# An antibody Fv against a Butyrivibrio sporulation protein

A lone methionine sits among three tyrosines at this site on a sporulation protein from Butyrivibrio, a surface made mostly of strands. All structures and binding effects here were computed rather than measured, and they may be mistaken.

Target: MKEFSPIITIHGNKELYIENFKKIYELRNELVKIMTDESIVNIKGNNLYVEYMNDSDIKIIGNLSEVKLSEV

Starting Fv: VH: QVQLVQSGAEVKKPGASVKVSCKASGYTFRIYLISWVRQAPGQGLEWMGWILFGSGITNYAQKLQGRVTMTTDTSTSTAYMELRSLRSDDTAVYYCARHPVRYFSAFGLWGRGTLVTVSS VL: DIQMTQSPSSVSASVGDRVTITCRASQGIDDDLAWYQQKPGKAPKLLIYAADELESGVPSRFSGSGSGTDFTLTISSLQPEDFATYYCQQYSVLSTTFGGGTKVEIK

Backbone model:
């Protein structure tokens, strides 16, 4: 089965959705780090909350202050 | 010191249900997963599923789909696992375990276990 | 599901021996592999995560290696307190699985 590229969707500064993530490195109220095939997605904010998650997709809601893509 | 404190041993008849609790103490300010793992006498470890504390998002082992329900109560920092339609081969020690903050599924903190005995 | 095959199922060894336990995954799991020690009547204890990262408080005689499908736990000099059953765990996917266990007996 072919792998799919990660898709990151941000709605305003309140919601962030990642399709096709690989690993979760950090899940804290102020910091979420998620690995994809292409980058580590670093999410800073406050009151961060996981609204949806399965093996490949995750939705973070809360007050997003920074979204940074760093090398794997 | 952070601890997972589980409810006491239970004896049940086939066909009944059991609900085991797992209270996290000394822990604040984190999003975390609670996994349930069981071990039948003389057998290995069997993962049952996890629940994301607070959100209530769950992932159950395929073998147990339809018979297991996991919930949380944030006001008491407690996770629950309910297993229904019990059979004698559900006799096991049931553990709750919490993932380390860095990695999703590695279990760094375990409860002491809850023995559930299913017998006629 | 990802199958984890652990070998040997048991080993008898003397204090001071080097003990090696292997774990093989049915598909690639990168380094998403943990090792646990379990003594009778006790909950499992995390020893190694990420294939080779030693958990805090675990003696340095324990080490892990491997990536992909083949993994090894090594006890460099077996001590009397190392009598236990050891389990590997893959966590590459959310439906995590454990190996069948290896019982280490002290002669």
């Amino acid at each position: 089965m072919k792998e799919f590229s990660p898709i990151i969707t941000i709605h305003g500064n309140k919601e962030l959705y990642i399709e096709n993530f690989k690993k979760i490195y950090e899940l804290r109220n102020e910091l979420v780090k998620i690995m994809t095939d292409e980058s580590i997605v670093n999410i800073k904010g406050n009151n961060l909350y996981v609204e949806y998650m399965n093996d490949s997709d995750i939705k973070i809601i809360g007050n997003l202050s920074e979204v940074k893509l760093s090398e794997v | 010191q952070v601890q997972l404190v589980q409810s006491g041993a239970e004896v049940k008849k086939p066909g009944a249900s059991v609900k085991v609790s797992c209270k996290a103490s000394g822990y604040t300010f984190r999003i975390y997963l609670i996994s349930w793992v069981r071990q039948a006498p003389g057998q290995g470890l069997e993962w049952m599923g996890w629940i994301l504390f607070g959100s209530g998002i769950t992932n159950y082992a395929q073998k147990l789909q339809g018979r297991v329900t996991m919930t949380t109560d944030t006001s008491t920092s407690t996770a629950y696992m309910e297993l229904r339609s019990l059979r004698s081969d559900d006799t096991a020690v049931y553990y709750c375990a919490r993932h380390p903050v860095r990695y999703f599924s590695a279990f760094g903190l375990w409860g002491r276990g809850t023995l559930v005995t299913v017998s006629s | 599901d990802i199958q984890m095959t652990q070998s040997p199922s048991s080993v008898s060894a003397s204090v001071g021996d080097r003990v090696t336990i292997t774990c093989r995954a049915s598909q690639g799991i990168d380094d998403d592999l943990a090792w646990y020690q379990q003594k009778p009547g006790k909950a499992p204890k995390l020893l190694i995560y990420a294939a080779d990262e030693l958990e805090s408080g675990v003696p340095s005689r324990f080490s892990g290696s491997g990536s992909g499908t083949d993994f090894t736990l090594t006890i460099s000099s077996l001590q009397p307190e190392d009598f236990a059953t050891y389990y590997c765990q893959q966590y590459s996917v959310l439906s995590t699985t454990f190996g069948g266990g290896t019982k280490v007996e002290i002669k």

Antibody residues are marked HC (heavy chain) or LC (light chain) and numbered sequentially along each chain. Unmarked residues are the target's.

In the starting model, HC I31 of CDR-H1 rested on L27, while CDR-H2 covered Y49, V50, Y52 and M53. In CDR-H3, HC Y103 lay against Y25, and HC F104 against I24 and M53. LC D32 formed a salt bridge with K23. Each mutant was built on the current lead, initially this design, and compared with it.

## HC I to N at position 31, L to F at 33, V to Q at 101 and F to V at 104

This mutant was expected to be a stronger binder and became the current lead. HC N31 kept the L27 contact, reached Y49 and hydrogen-bonded to the V50 backbone, which isoleucine's side chain cannot do. HC F33 took over the packing on I24 and M53 that position 104 gave up, while HC Q101 only grazed Y25 and L27. Nearby, HC T28 and HC R30 gained backbone hydrogen bonds to N29. A closer CDR-H1 fit may explain the result, though no replacement was tested alone.

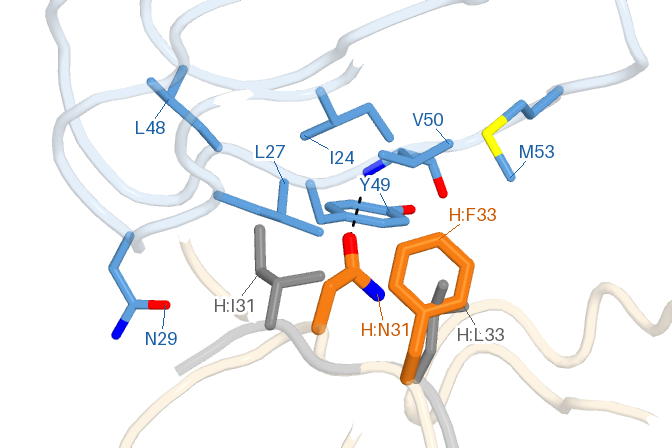
HC I to N at position 31 and L to F at 33 near I24, L27, V50 and M53, with old side chains gray, new ones orange and target residues blue. The close-ups each come from a single predicted structure, whose polar contacts are dashed; the text goes by what most predictions agree on, which may be fewer bonds.

## HC T to H at position 28, R to A at 30 and S to N at 55; LC L to A at 94

Predicted binding was far weaker, and the complex could not be modelled reliably. In the lead, HC R30 lay on N47 and Y49, HC S55 hydrogen-bonded to the V50 backbone, and LC L94 touched D55. The two alanines may have been too short to preserve their share of these contacts.

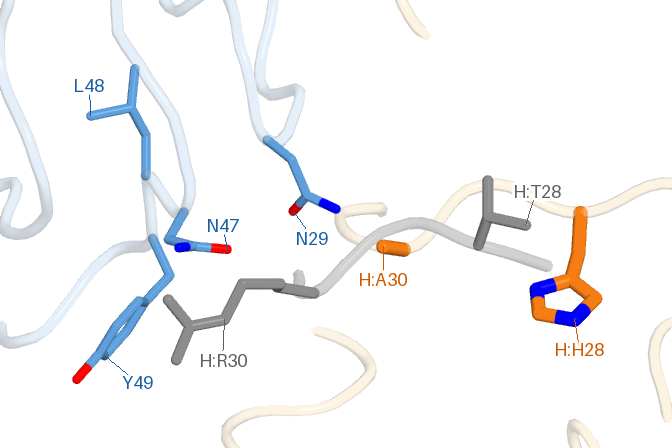
HC R to A at position 30 and T to H at 28, beside N29, N47 and Y49.

## HC Y to W at position 103; LC D to N at 32

The pair brought a large predicted loss. HC W103 kept the backbone hydrogen bond with Y25 but not the packing, and neutral LC N32 reduced the K23 salt bridge to a hydrogen bond. The antibody also shifted, losing its CDR-H1 bonds to N29. Either the bulkier ring or the missing charge could have been responsible.

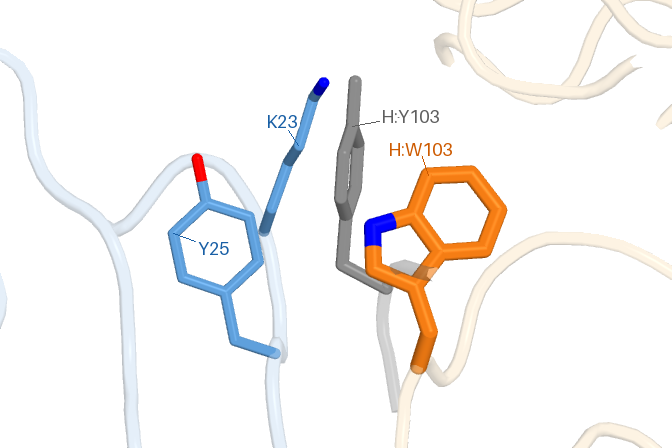
HC Y to W at position 103, with K23 and Y25.

## HC I to V at position 57 and Y to L at 103

This mutant was expected to be a much weaker binder. The shorter HC V57 left Y52 for M53, and HC L103 lost both the packing and the backbone bond with Y25. CDR-H1 also let go of R28 and N29, so the loosening seemed to spread beyond the replaced residues.

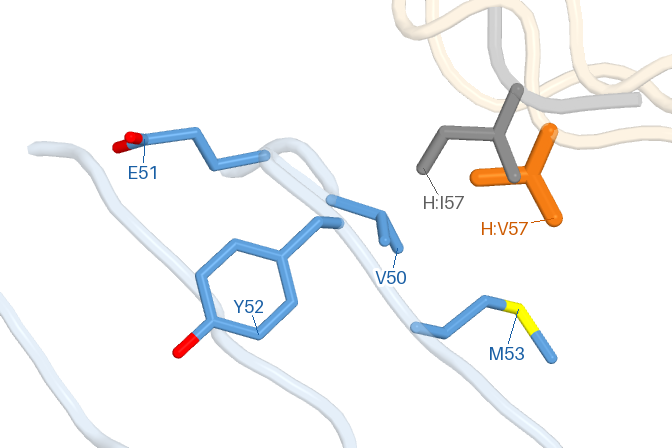
HC I to V at position 57, near Y52 and M53.

## HC F to L at position 29 and F to M at 33; LC D to E at 32 and L to F at 94

Predicted binding was weaker. Without their rings, HC position 29 lost R28 and position 33 lost I24 and M53. LC E32 preserved the K23 salt bridge, and LC F94 turned from D55 to M53. The lost aromatic packing plausibly outweighed the new contacts.

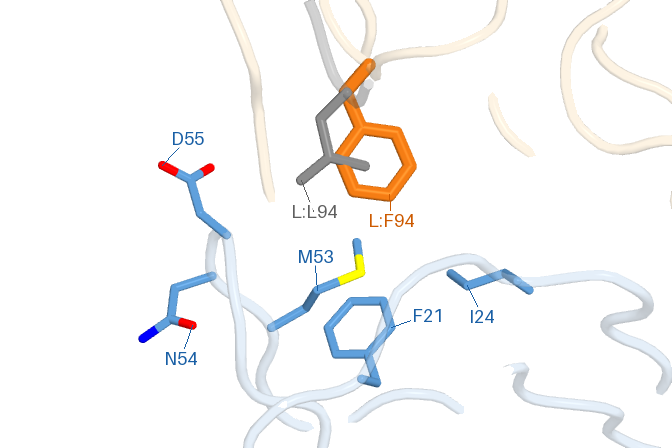
LC L to F at position 94, near M53 and D55.

## HC R to K at position 30; LC D to F at 30, S to N at 92 and L to V at 94

The result was a large predicted loss, with no dependable placement of the antibody. LC D30 had supplied a second salt bridge to K23, which phenylalanine cannot form. Lysine kept the charge of HC R30 but lacked its flat guanidinium group, perhaps a poorer match for N47 and Y49.

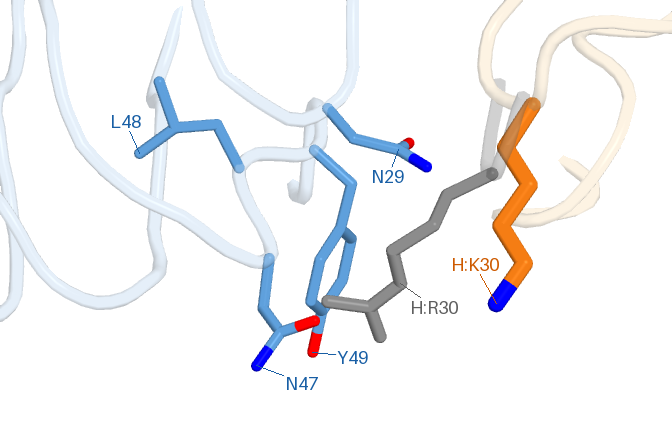
HC R to K at position 30, beside N47 and Y49.

## HC F to N at position 29; LC D to H at 32

Predicted binding fell sharply, and the binding mode was uncertain. These replacements removed a ring that had covered R28 and an acid that had paired with K23, so two separate anchors may have weakened together.

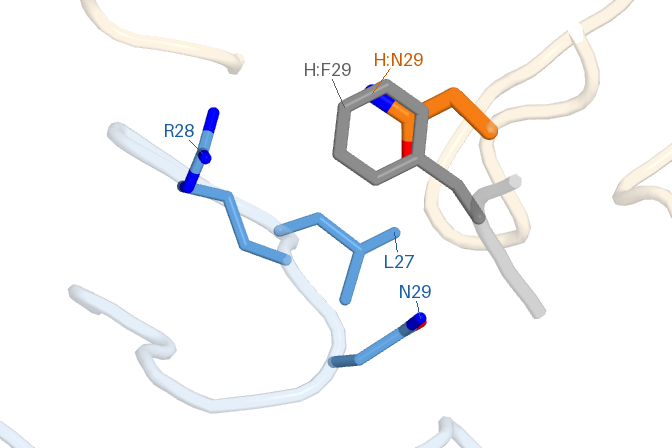
HC F to N at position 29 near R28, with the mutant overlaid on the earlier design's pose.

## HC W to Y at position 50, L to F at 52 and I to V at 57; LC D to E at 32

Though chemically conservative, this mutant was expected to be a far weaker binder and gave no trustworthy complex. The three original CDR-H2 side chains had rested on M53, V50 and Y52, respectively. Resizing them all probably spoiled the fit along that strand.

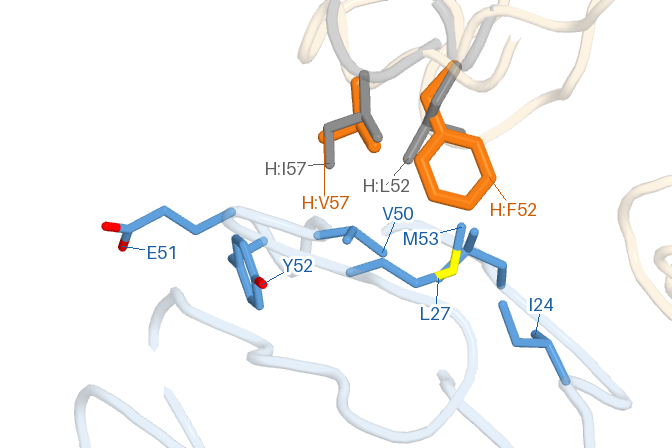
HC L to F at position 52 and I to V at 57, near V50, Y52 and M53.

## HC T to H at position 28, R to M at 30, L to N at 52 and Y to L at 103

A large predicted loss followed, without a credible docking arrangement. Polar asparagine replaced the leucine on hydrophobic V50, methionine could not repeat arginine's side-chain bond to the N47 backbone, and the ring against Y25 was gone. Any of these might have contributed.

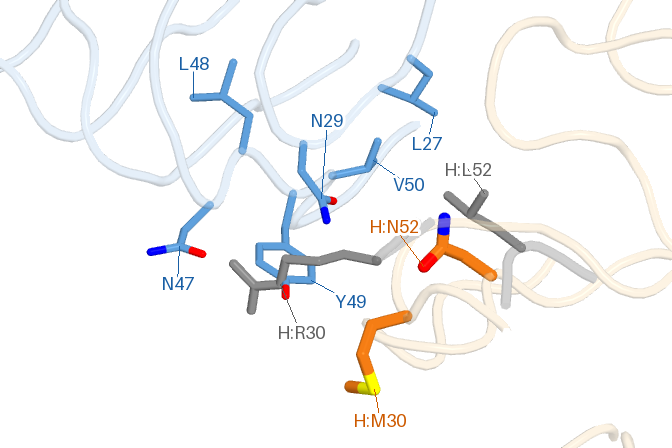
HC R to M at position 30 and L to N at 52, near N47, Y49 and V50.

## HC Y to H at position 103; LC V to I at 93

The pair gave a predicted gain and became the current lead. HC H103 only brushed Y25, giving up tyrosine's packing and backbone bond. However, LC I93 reached M53, where valine had made no lasting contact. HC F33 added L27, and HC V104 settled on I24 and E26. This wider packing may have more than compensated.

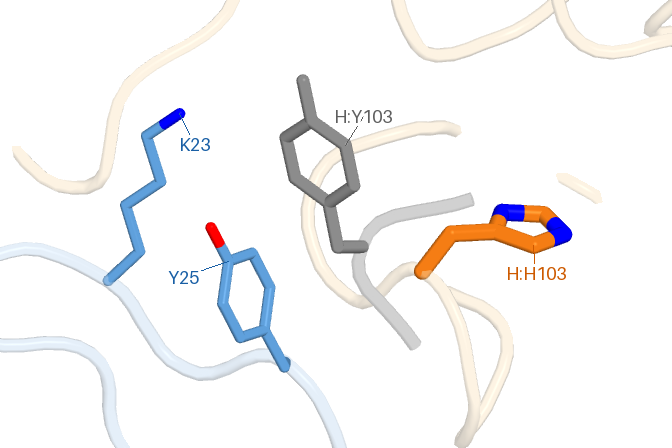
HC Y to H at position 103, with K23 and Y25.

## HC R to S at position 30, W to L at 50, R to G at 102 and V to A at 104

Predicted binding was much weaker, leaving the complex poorly defined. All four replacements shrank side chains that had touched the target, including HC W50 on M53 and HC R102 on E26. Too much contact surface was probably removed.

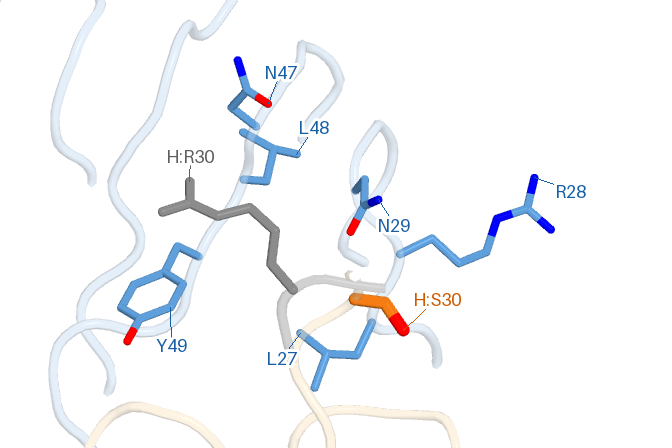
HC R to S at position 30 near N47 and Y49, with the mutant superposed on the earlier design's pose.

## HC F to D at position 29, G to Y at 54 and H to N at 103; LC D to W at 32

This combination produced a large predicted loss. HC D29 stayed on R28 and bonded to the N29 backbone, and HC N103 restored the backbone bond with Y25. But HC Y54 traded glycine's backbone bond to Y49 for packing, and LC W32 lay on K23 and Y25 with no salt bridge. HC R30 also left N47. The added rings apparently did not make up for the polar contacts lost.

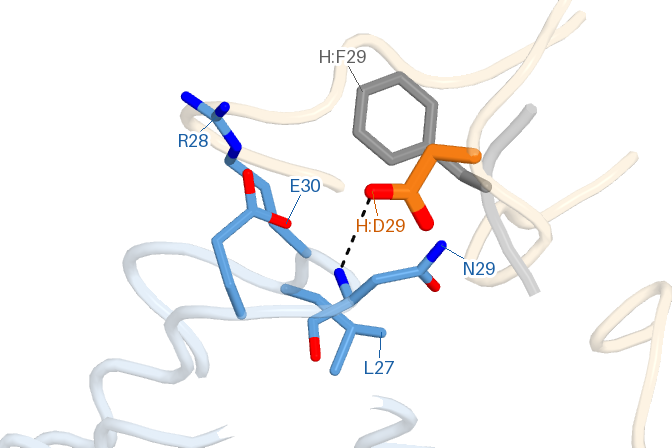
HC F to D at position 29, beside R28 and N29.

## HC R to I at position 30, F to V at 33 and R to Q at 102; LC L to T at 94

The mutant was expected to be a far weaker binder, and its position on the target was unresolved. Valine was probably too small to span I24, L27 and M53 as HC F33 had. The arginines that had met N47, Y49 and E26 were also gone.

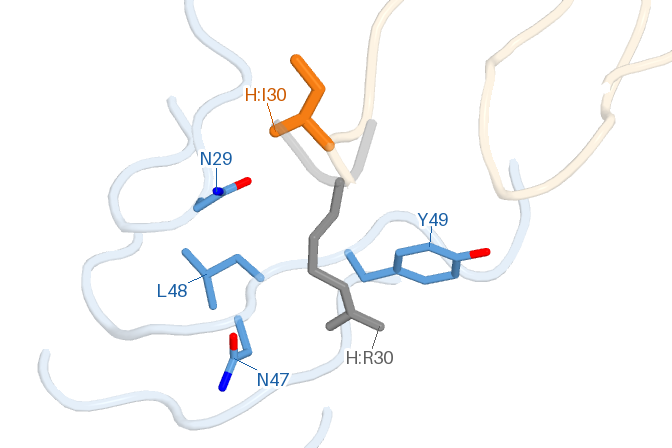
HC R to I at position 30 near N47 and Y49, with the mutant placed on the earlier design's pose.

## HC P to N at position 100; LC L to R at 94

Predicted binding was stronger, making this the current lead. LC R94 kept leucine's contact with D55 and added a salt bridge, the likeliest source of the gain. HC position 100 made no lasting contact before or after, though removing proline could have relaxed CDR-H3. The gain came despite HC R102 approaching the like-charged R28, and despite CDR-H1 losing contacts with R28 and N29.

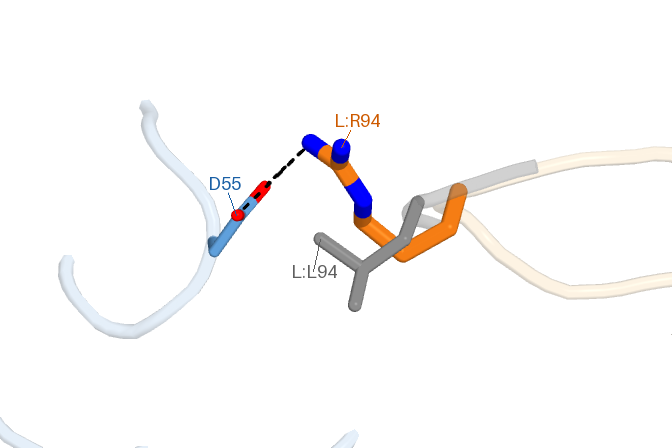
LC L to R at position 94, beside D55.

## HC R to I at position 30 and S to W at 55

The outcome was a predicted loss. HC I30 still lay on Y49, as arginine had. HC W55 reached E51 and I61 but gave up serine's packing on Y49 and its hydrogen bonds to Y49 and the V50 backbone. That suggests a small polar residue suited this spot better.

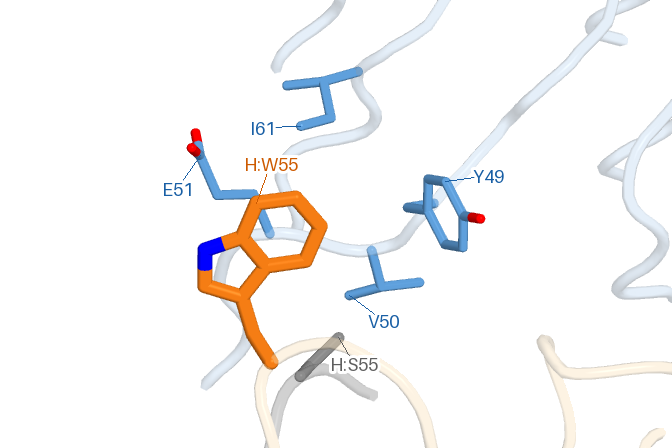
HC S to W at position 55, among Y49, V50, E51 and I61.

## The final design

The best design was the mutant that introduced HC N100 and LC R94. It also carried HC N31, F33, Q101, H103 and V104, and LC I93. Its interface was modelled with confidence, and it was expected to be a much stronger binder than the starting Fv.

Final Fv: VH: QVQLVQSGAEVKKPGASVKVSCKASGYTFRNYFISWVRQAPGQGLEWMGWILFGSGITNYAQKLQGRVTMTTDTSTSTAYMELRSLRSDDTAVYYCARHNQRHVSAFGLWGRGTLVTVSS VL: DIQMTQSPSSVSASVGDRVTITCRASQGIDDDLAWYQQKPGKAPKLLIYAADELESGVPSRFSGSGSGTDFTLTISSLQPEDFATYYCQQYSIRSTTFGGGTKVEIK

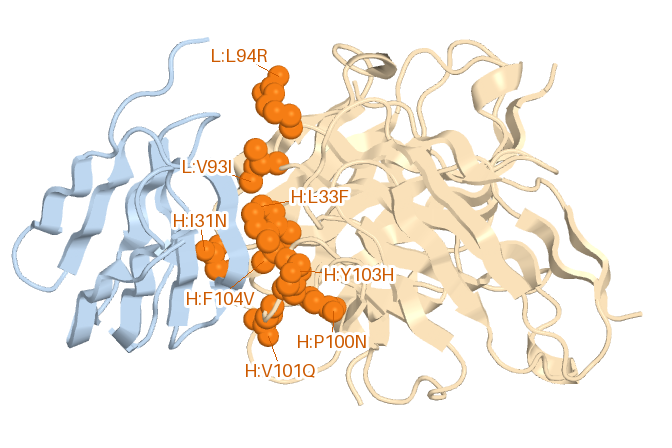
The final complex, with the target pale blue, the antibody pale orange and side chains that differ from the start as orange spheres.

## What this target wants

The predictions favored hydrophobic cover for I24, L27 and M53, with aromatic HC F33 spanning all three and HC W50 and LC I93 joining it on M53. Aliphatic HC L52 and HC I57 suited V50 and Y52. Around Y49 and the V50 backbone, they favored compact hydrogen-bonding residues, HC N31 and HC S55, along with glycine at HC position 54. CDR-H3 contributed backbone pairing, HC Q101 with L27 and HC V104 with Y25. The charged residues were best met by their opposites: LC D30 and LC D32 for K23, and LC R94 for D55.

The models argued against bulky rings at HC positions 54 and 55, shrinking HC F33 or HC W50, removing the acids facing K23, and replacing HC R30 beside Y49. Because replacements always came in groups, these preferences remain inferences about the individual positions.